Q: The target is a tetratricopeptide (TPR) repeat protein from Bacillaceae: MSVPLALAIKLRNEGHLEQSRELLLDLVKRYPNDGEIHFYCGQVHDSMGLEKEAVEFYEKAVRLGLKEESLKDAFVCLGSTYRVLGKYDESLEVLTKAQQQFPDYRPVQIFLALTLYSLKRYSEAMEIVLKNLIDTTDDEELHSYQRALKYYADHLE

The starting design is an 81-residue minibinder: NSSSEANSSLSILLKQILEKQSKSNVERWSEEDALIFAYGYVLLKERGVEVSENIRRAYERIKAIFERRGKAEEFDRRLSE

Backbone model:
Amino acid sequence: MSVPLALAIKLRNEGHLEQSRELLLDLVKRYPNDGEIHFYCGQVHDSMGLEKEAVEFYEKAVRLGLKEESLKDAFVCLGSTYRVLGKYDESLEVLTKAQQQFPDYRPVQIFLALTLYSLKRYSEAMEIVLKNLIDTTDDEELHSYQRALKYYADHLE
Amino acid sequence: NSSSEANSSLSILLKQILEKQSKSNVERWSEEDALIFAYGYVLLKERGVEVSENIRRAYERIKAIFERRGKAEEFDRRLSE
């Protein structure tokens, strides 16, 4: 990771969004074919509530190519930002594709559930959330109900 | 320059790094953290932004550490990105 990009990420993480955005836009101008820089540029715009711009950067990042680690997060970010914009069909499409490509990446499953909820597909959304809760919780009291919760996740209708 | 809020944010970040990393010795910083700090200083200096003496001294110590470790060329290369 280049030092200017690392500084831009640190600035965003510390809440210095406008300075992070300025650096990332400069990096996009200098490296217009770098998918990773476009991805982080999407993230800073997203953090600033600039969702339309964020989507454009995320879409370009995916077109330009991303490492596997970044690609799965770009799908999540893109799906989430489409949902915030009310573009539920686009969100469902990208998150379904991401689930097929990264079936074990739980953030994809959770954001897919959020989009299903927005589409009023409540039983599908709850099933995903319940199964992920059971599969990931360390809580001993929840574990004592694991069998019942798994049963209900499959019998919500 | 025209983006005084952006320059202010970068100065604040560098001050916060020094305070949070207030390990009395920058030699304990990771090389990546040291390079991020040093790049931030160089960027402010290129923009003609005045920085505190503590920030300038931290930069000089970071530079001296890379030189002592035989990494002066790497330091210059990374800061030229």
């Amino acid at each position: 990771m280049s030092v200017p990009l690392a500084l831009a990420i640190k600035l965003r993480n510390e809440g210095h969004l406008e300075q992070s955005r300025e650096l990332l836009l400069d990096l996009v101008k200098r490296y217009p074919n770098d998918g990773e820089i476009h991805f982080y540029c999407g993230q800073v715009h997203d953090s600033m509530g600039l969702e339309k711009e964020a989507v454009e950067f995320y879409e370009k990042a995916v077109r330009l190519g991303l490492k596997e680690e970044s690609l799965k997060d770009a799908f999540v970010c893109l799906g989430s930002t489409y949902r915030v914009l009310g573009k539920y069909d686009e969100s469902l499409e990208v998150l379904t594709k991401a689930q097929q490509q990264f079936p074990d990446y739980r953030p994809v499953q959770i954001f897919l559930a959020l989009t299903l909820y927005s589409l009023k597909r409540y039983s599908e959304a709850m099933e995903i959330v319940l199964k992920n809760l059971i599969d990931t919780t360390d809580d001993e009291e929840l574990h004592s109900y694991q069998r019942a919760l798994k049963y209900y996740a499959d019998h919500l209708e | 320059n025209s983006s005084s809020e952006a320059n202010s944010s970068l100065s604040i970040l560098l001050k916060q790094i020094l305070e949070k990393q207030s390990k009395s010795n920058v030699e304990r910083w990771s090389e990546e953290d040291a390079l991020i700090f040093a790049y931030g200083y160089v960027l402010l200096k290129e923009r003609g932004v005045e920085v505190s003496e503590n920030i300038r001294r931290a930069y000089e110590r970071i530079k001296a550490i890379f030189e002592r470790r035989g990494k002066a060329e790497e330091f210059d290369r990374r800061l030229s990105e």

How does it sit on the target?

A: The structures and binding effects are all predictions and may be mistaken. The binder lies against the target's N-terminal helices. From its second helix, L10 touches target L7, S9 and I12 touch target H16, and K20 forms a salt bridge with target E14. Its third helix sets L35, I36 and Y39 on a nonpolar patch made of target V3, P4, A6 and L7. Binder R78 and E81 hydrogen-bond to the backbone at the start of the target chain.

Q: What does L35->F + Y39->H do to the binder?

A: L35 rests on target V3, and Y39 covers target V3, P4 and L7. Predicted binding is greatly reduced, and no reliable pose emerges. The patch may suit neither a smaller, more polar histidine nor a bulkier phenylalanine, but the two effects cannot be separated.

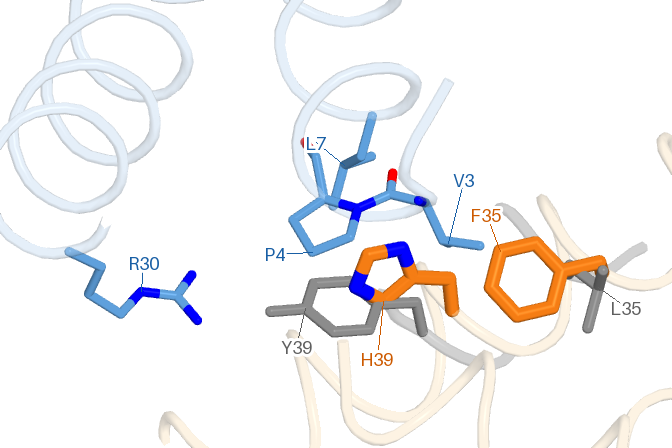
L35->F + Y39->H is overlaid on the earlier pose, with old side chains gray, new ones orange, and target V3, P4, L7 and R30 blue. Each close-up shows one of several predicted models, with close polar atoms joined by dashes; a bond that most other predictions lack is treated as absent in the text.

Q: What about S3->A + S9->Q?

A: S3 has no lasting contact, while S9 touches target H16. This variant is a better predicted binder and becomes the running best. A3 only grazes target E22, but Q9 lies against target H16 and Q19 and hydrogen-bonds to the backbone of target E18 and Q19. Binder Q16 and R47 gain hydrogen bonds to target H16 and Q19, respectively. Glutamine's longer reach may help, though this variant alone cannot assign credit.

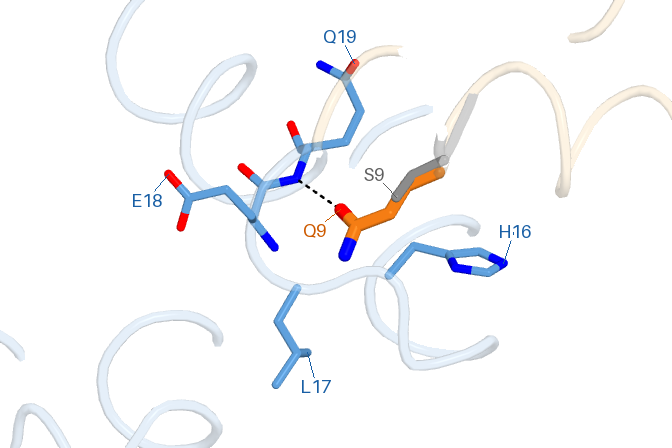
S9->Q is shown beside target H16, E18 and Q19.

Q: And adding S2->R?

A: S2 only brushes target E18 and E22. The mutation reduces predicted binding. R2 hydrogen-bonds to target H143 in a shifted pose, while binder Q9 and Q16 lose their bonds to target E18 and H16. The new contact apparently does not repay those losses.

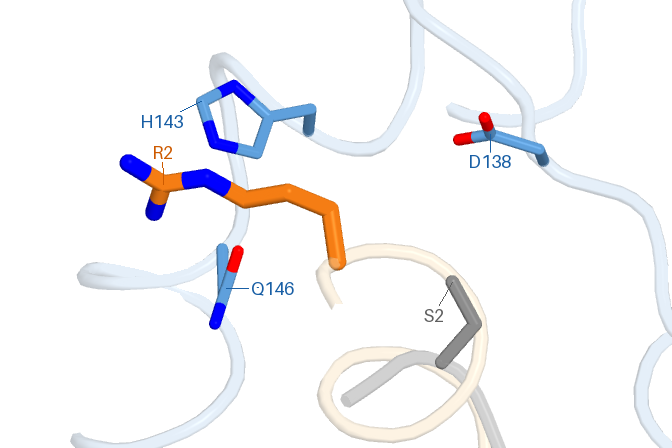
S2->R appears near target D138, H143 and Q146, with the old binder overlaid on the new pose.

Q: How does L10->Y fare?

A: L10 sits against target L7 and Q19. The variant is a much poorer predicted binder, with no dependable placement. Tyrosine's ring and hydroxyl may be too large or polar for that space.

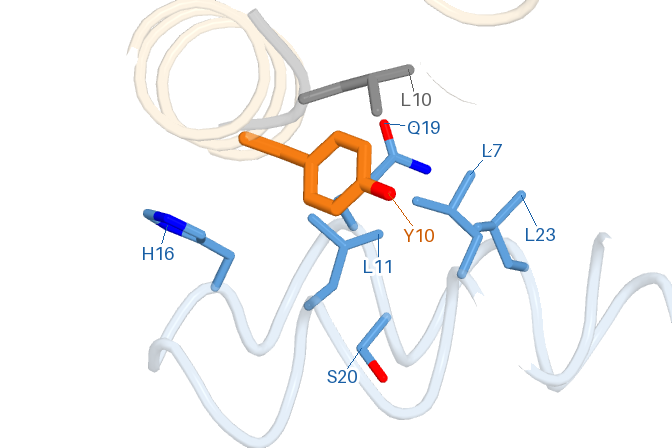
L10->Y is overlaid on the earlier pose near target L7, L11, Q19 and L23.

Q: What happens with Q9->H?

A: Q9 touches target H16 and Q19 and bonds to the backbone of target E18 and Q19. Predicted binding is sharply reduced. H9 keeps only the contact with target H16, and binder I12 and Q16 lose their interactions with that residue. A rigid ring probably cannot reach the backbone as the flexible amide does.

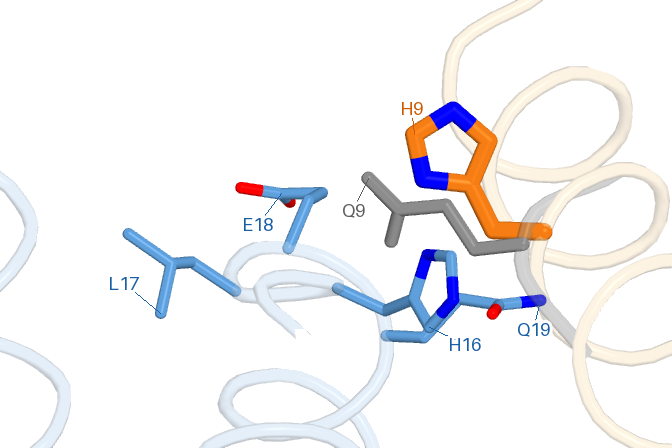
Q9->H is drawn with target H16, E18 and Q19.

Q: And Q9->S, restoring the original residue?

A: This removes the same glutamine contacts while keeping binder A3. Predicted binding is reduced. S9 hydrogen-bonds to target H16, but the backbone bonds disappear, as does binder Q16's bond to target H16. So glutamine itself contributes in this pose, probably through its reach.

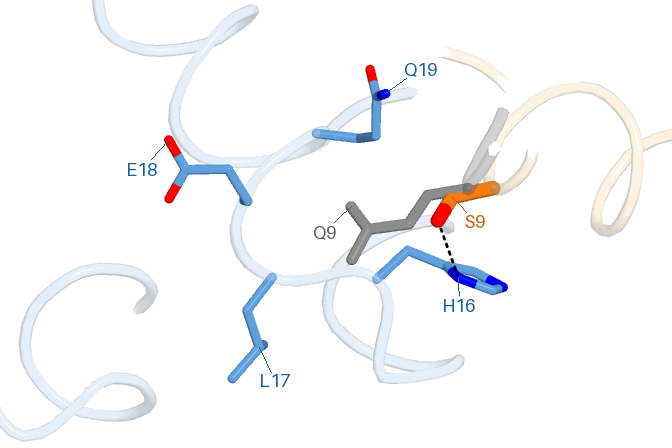
Q9->S is shown next to target H16, E18 and Q19.

Q: What does L13->P + E32->L + L35->V give?

A: L13 contacts target L11, E14 and H16, E32 skims target M1, and L35 meets target V3. The result is a far poorer predicted binder whose position is uncertain. Proline lacks the backbone NH that a helix uses for hydrogen bonding and may disrupt the second helix, although the other mutations could contribute.

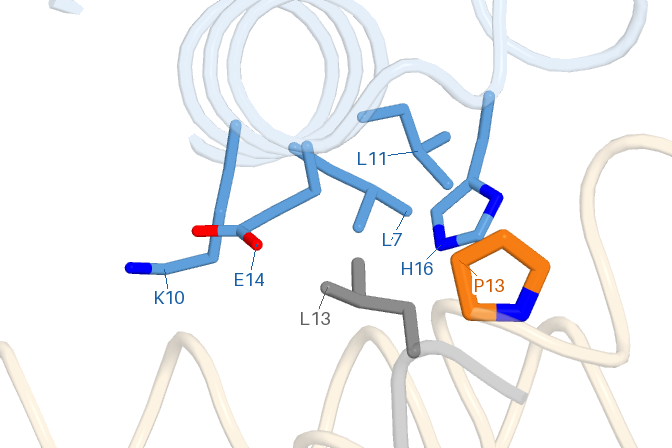
L13->P is overlaid on the earlier pose beside target L11, E14 and H16.

Q: What about L10->V + E32->N + R78->M?

A: L10 touches target L7 and Q19, and E32 hardly reaches target M1. R78 bonds to the backbone of target M1 and leans on target V3. Predicted binding is greatly reduced, leaving no trustworthy pose. Valine is shorter than leucine and methionine's side chain cannot donate a hydrogen bond, so either could be responsible.

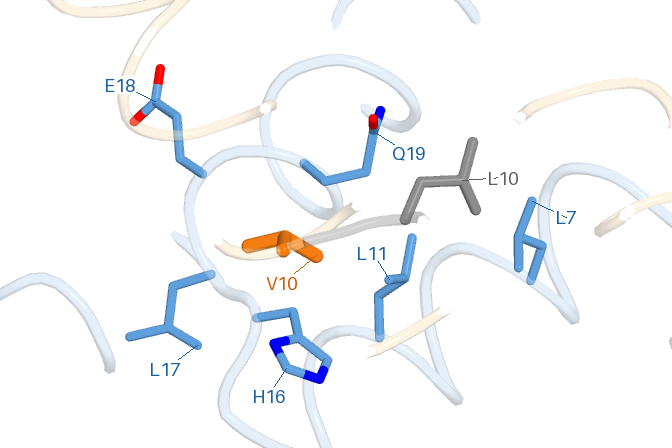
L10->V is placed on the earlier pose near target L7, L11 and Q19.

Q: And E32->D + Y39->N + R78->K?

A: All three face the target's N-terminal end: E32 grazes target M1, Y39 covers target V3, P4 and L7, and R78 holds target M1 and V3. This is a much poorer predicted binder, without a settled pose. Losing the aromatic ring and arginine's broad hydrogen-bonding group together may loosen that end.

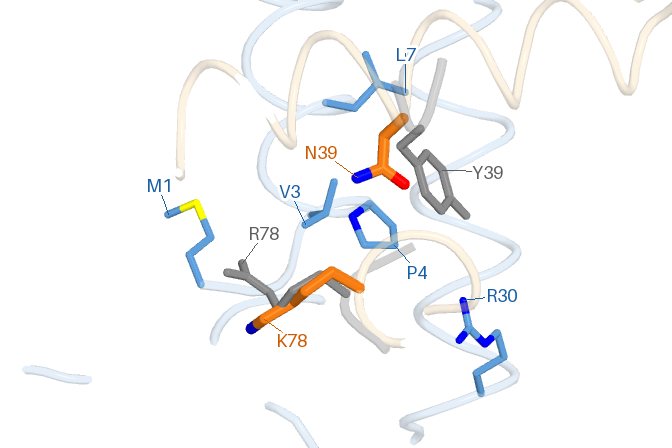
Y39->N + R78->K is overlaid on the earlier pose with target M1, V3, P4 and L7.

Q: How about I12->H + Q16->Y + I36->L?

A: I12 touches target H16, Q16 hydrogen-bonds to it, and I36 lies on target A6 and L7. Predicted binding is strongly reduced. The complex cannot be modelled with confidence, and with two regions changed at once, the cause stays open.

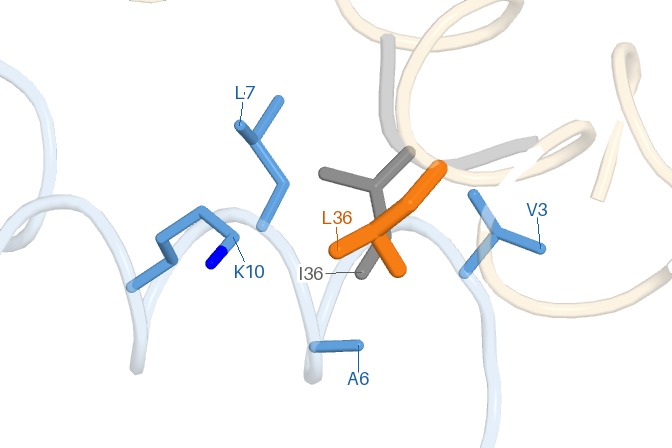
I36->L is placed on the earlier pose beside target V3, A6, L7 and K10.

Q: What does L35->W + R47->V do?

A: L35 contacts target V3, and R47 hydrogen-bonds to target Q19. The pair makes a poorer predicted binder. W35 still touches target V3, but V47 has no stable partner. Binder D33 gains a salt bridge with target K10, while binder E81 loses contacts with target S2 and V3. Either tryptophan's bulk or the missing arginine could explain the decline.

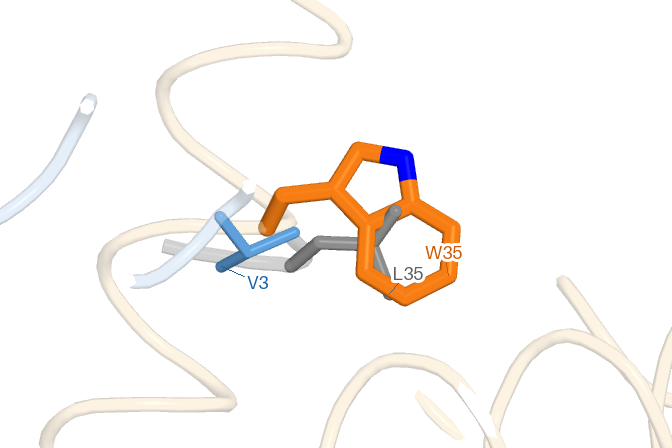
L35->W is shown with target V3.

Q: And I17->R?

A: I17 rests against target K10. Predicted binding is improved, and the mutation joins A3 and Q9 in the running best. R17 forms a salt bridge with target E14, and the pose shifts. Binder S8 and the backbone of binder L10 now hydrogen-bond to target E22, while binder Q9 gives up target H16 and its bond to target E18. The charge pairing and the new seating probably both contribute.

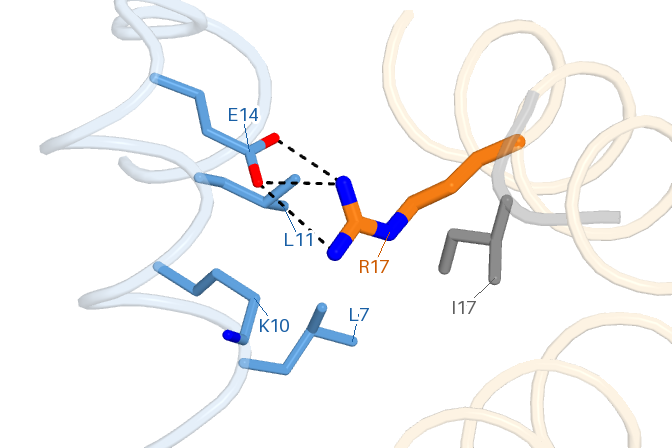
I17->R appears near target K10 and E14, with the old binder overlaid on the new pose.

Q: What about S8->F + L10->A + R17->K?

A: S8 bonds to target E22, L10 nestles against target Q19, E22 and L23, and R17 pairs with target E14. Predicted binding is greatly reduced, with no reliable pose. Lysine keeps the charge, so the lost serine hydroxyl and leucine bulk are plausible causes, though neither is isolated.

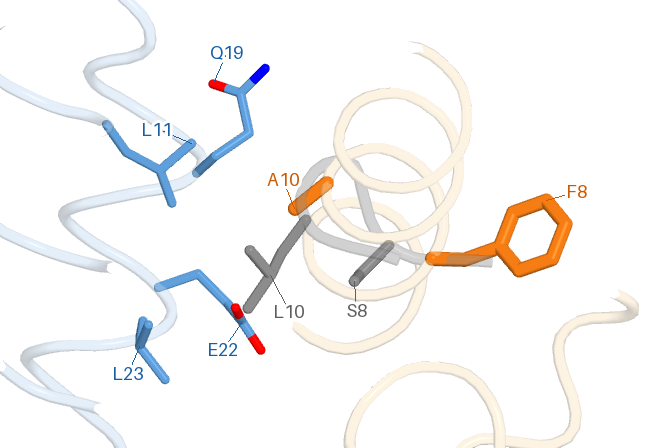
S8->F + L10->A is drawn with target L11, Q19, E22 and L23.

Q: How does R47->L fare?

A: In the current pose, R47 forms salt bridges with target E22 and D26. The leucine variant is a poorer predicted binder. L47 makes no lasting contact, and binder S8 loses its bond to target E22. This acidic stretch seems to favor a long, positive side chain.

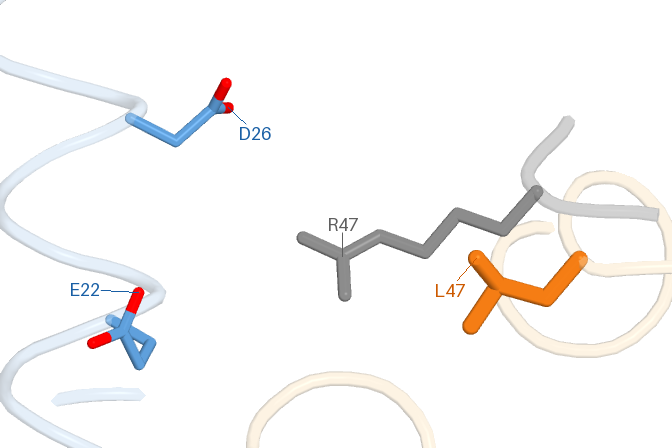
R47->L is shown beside target E22 and D26.

Q: What happens with Q9->S + L13->Y + Q21->T?

A: Q9 now touches target E18 and Q19, L13 touches target H16 and Q19, and Q21 has no regular partner. Together the mutations improve predicted binding, and all three enter the running best. S9 hydrogen-bonds to target Q19. Y13 spreads over target L11, H16 and Q19 and hydrogen-bonds to that histidine, while T21 still lacks a stable contact. Tyrosine's combination of ring and hydroxyl may help, but it is not tested alone. Serine may be acceptable now because glutamine's backbone bonds are already gone in the shifted pose.

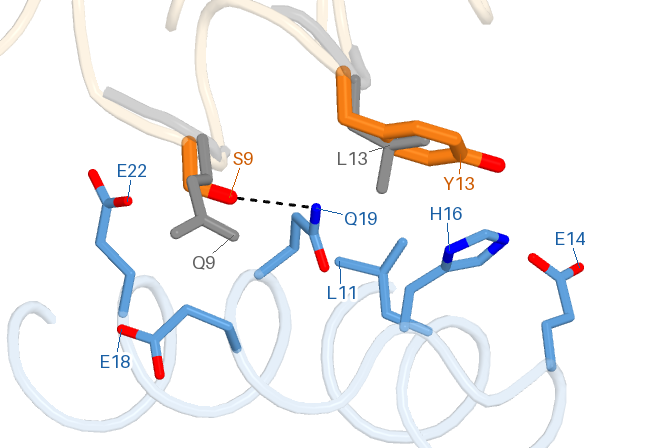
Q9->S + L13->Y is drawn with target L11, H16, Q19 and E22.

Q: And G40->S?

A: G40, in the third helix, has no consistent contact with the target. Predicted binding is sharply reduced. S40 just grazes target L7, yet binder S8, S9 and L10 lose their hydrogen bonds to target E22 and Q19, and S9 turns to target H16. Glycine may permit a close fit that even serine disturbs, though the local contacts do not explain so large an effect.

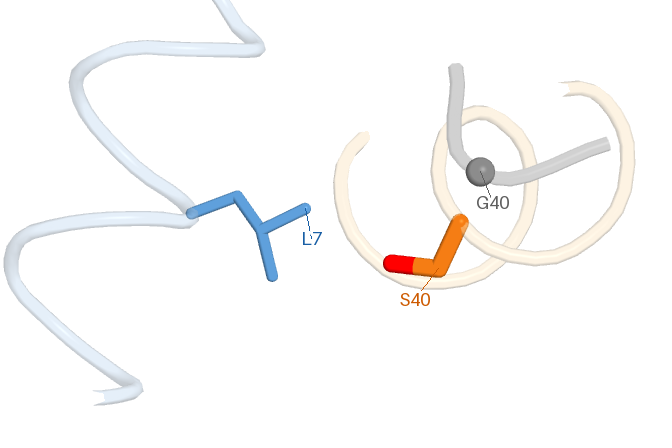
G40->S is shown near target L7.

Q: What does L10->R + E81->H give?

A: L10 lies against target Q19, E22 and L23. E81 touches target S2 and bonds through its backbone to target R30. The variant is a far poorer predicted binder and cannot be placed reliably. Arginine may fit badly in leucine's packed site despite the nearby acid, but the histidine could also matter.

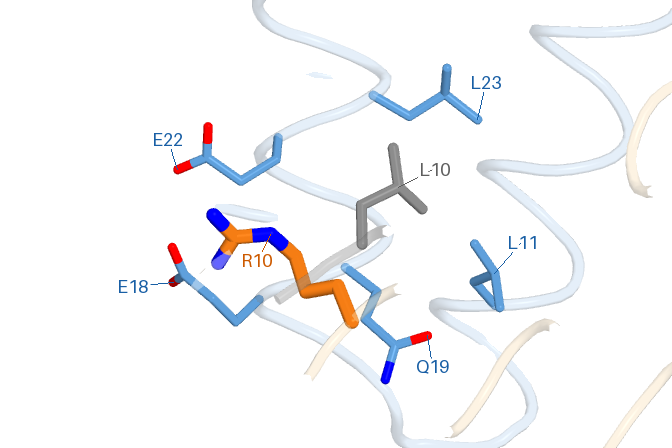
L10->R is drawn with target L11, Q19, E22 and L23.

Q: How about R47->W + R78->G?

A: R47 pairs with target E22 and D26, and R78 holds target M1 and V3. Predicted binding is greatly reduced. The pose shifts, W47 lies on target Q19 without the salt bridges, and G78 scarcely reaches target V3. Binder S8, S9 and L10 lose their bonds to target E22 and Q19. The two arginines probably help hold the binder in register.

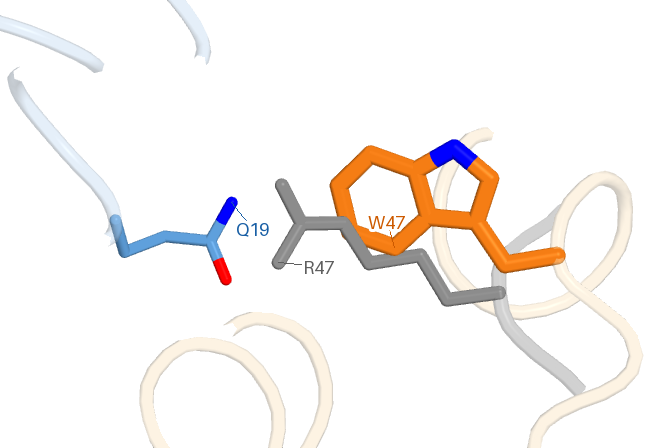
R47->W appears near target Q19, with the old binder overlaid on the new pose.

Q: And R78->T?

A: R78 bonds to the backbone of target M1 and rests on target V3. This single mutation makes a much poorer predicted binder. T78 keeps the contact with target V3 but loses the hydrogen bond. Binder Y13 gains contacts with target L7 and E14, while the bonds from binder S8, S9 and L10 to target E22 and Q19 again disappear. Arginine's reach to the backbone seems to steady distant parts of the interface.

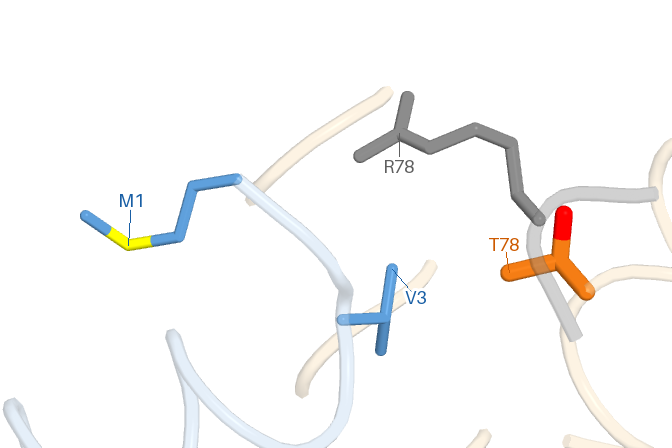
R78->T is shown beside target M1 and V3.

Q: Which design is best overall?

A: It carries S3->A + L13->Y + I17->R + Q21->T, with position 9 back at serine, and is a far better predicted binder than the start: NSASEANSSLSIYLKQRLEKTSKSNVERWSEEDALIFAYGYVLLKERGVEVSENIRRAYERIKAIFERRGKAEEFDRRLSE

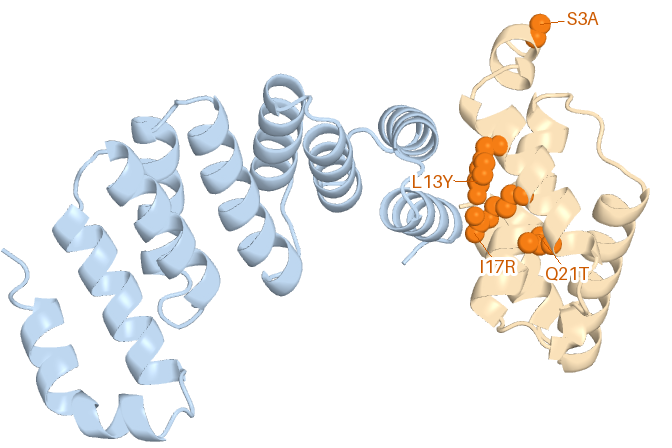
The whole final complex shows the target in pale blue, the binder in pale orange, and side chains that differ from the start as orange spheres.

Q: What does this target want from a binder?

A: The predictions favor nonpolar packing supported by well-placed charges. Binder L35, I36 and Y39 cover target V3, P4, A6 and L7, with binder L14 also on target L7. Leucine suits binder position 10, against target Q19, E22 and L23, and tyrosine at 13 offers both packing and a hydrogen bond to target H16. Small polar residues at binder positions 8 and 9 bond to target E22 and Q19, although the preference at 9 appears to depend on the pose.

Single mutations support three binder arginines: R17 for target E14, R47 for target E22 and D26, and R78 for the backbone of target M1. Binder D33 adds a salt bridge to target K10, and the backbone of binder S80 and E81 engages target R30.

The predictions disfavor shorter, uncharged replacements for those arginines, tyrosine at binder position 10, and even a small serine in place of binder G40. Proline in the second helix and smaller polar residues at binder position 39 also look risky, though that evidence comes only from combined mutations.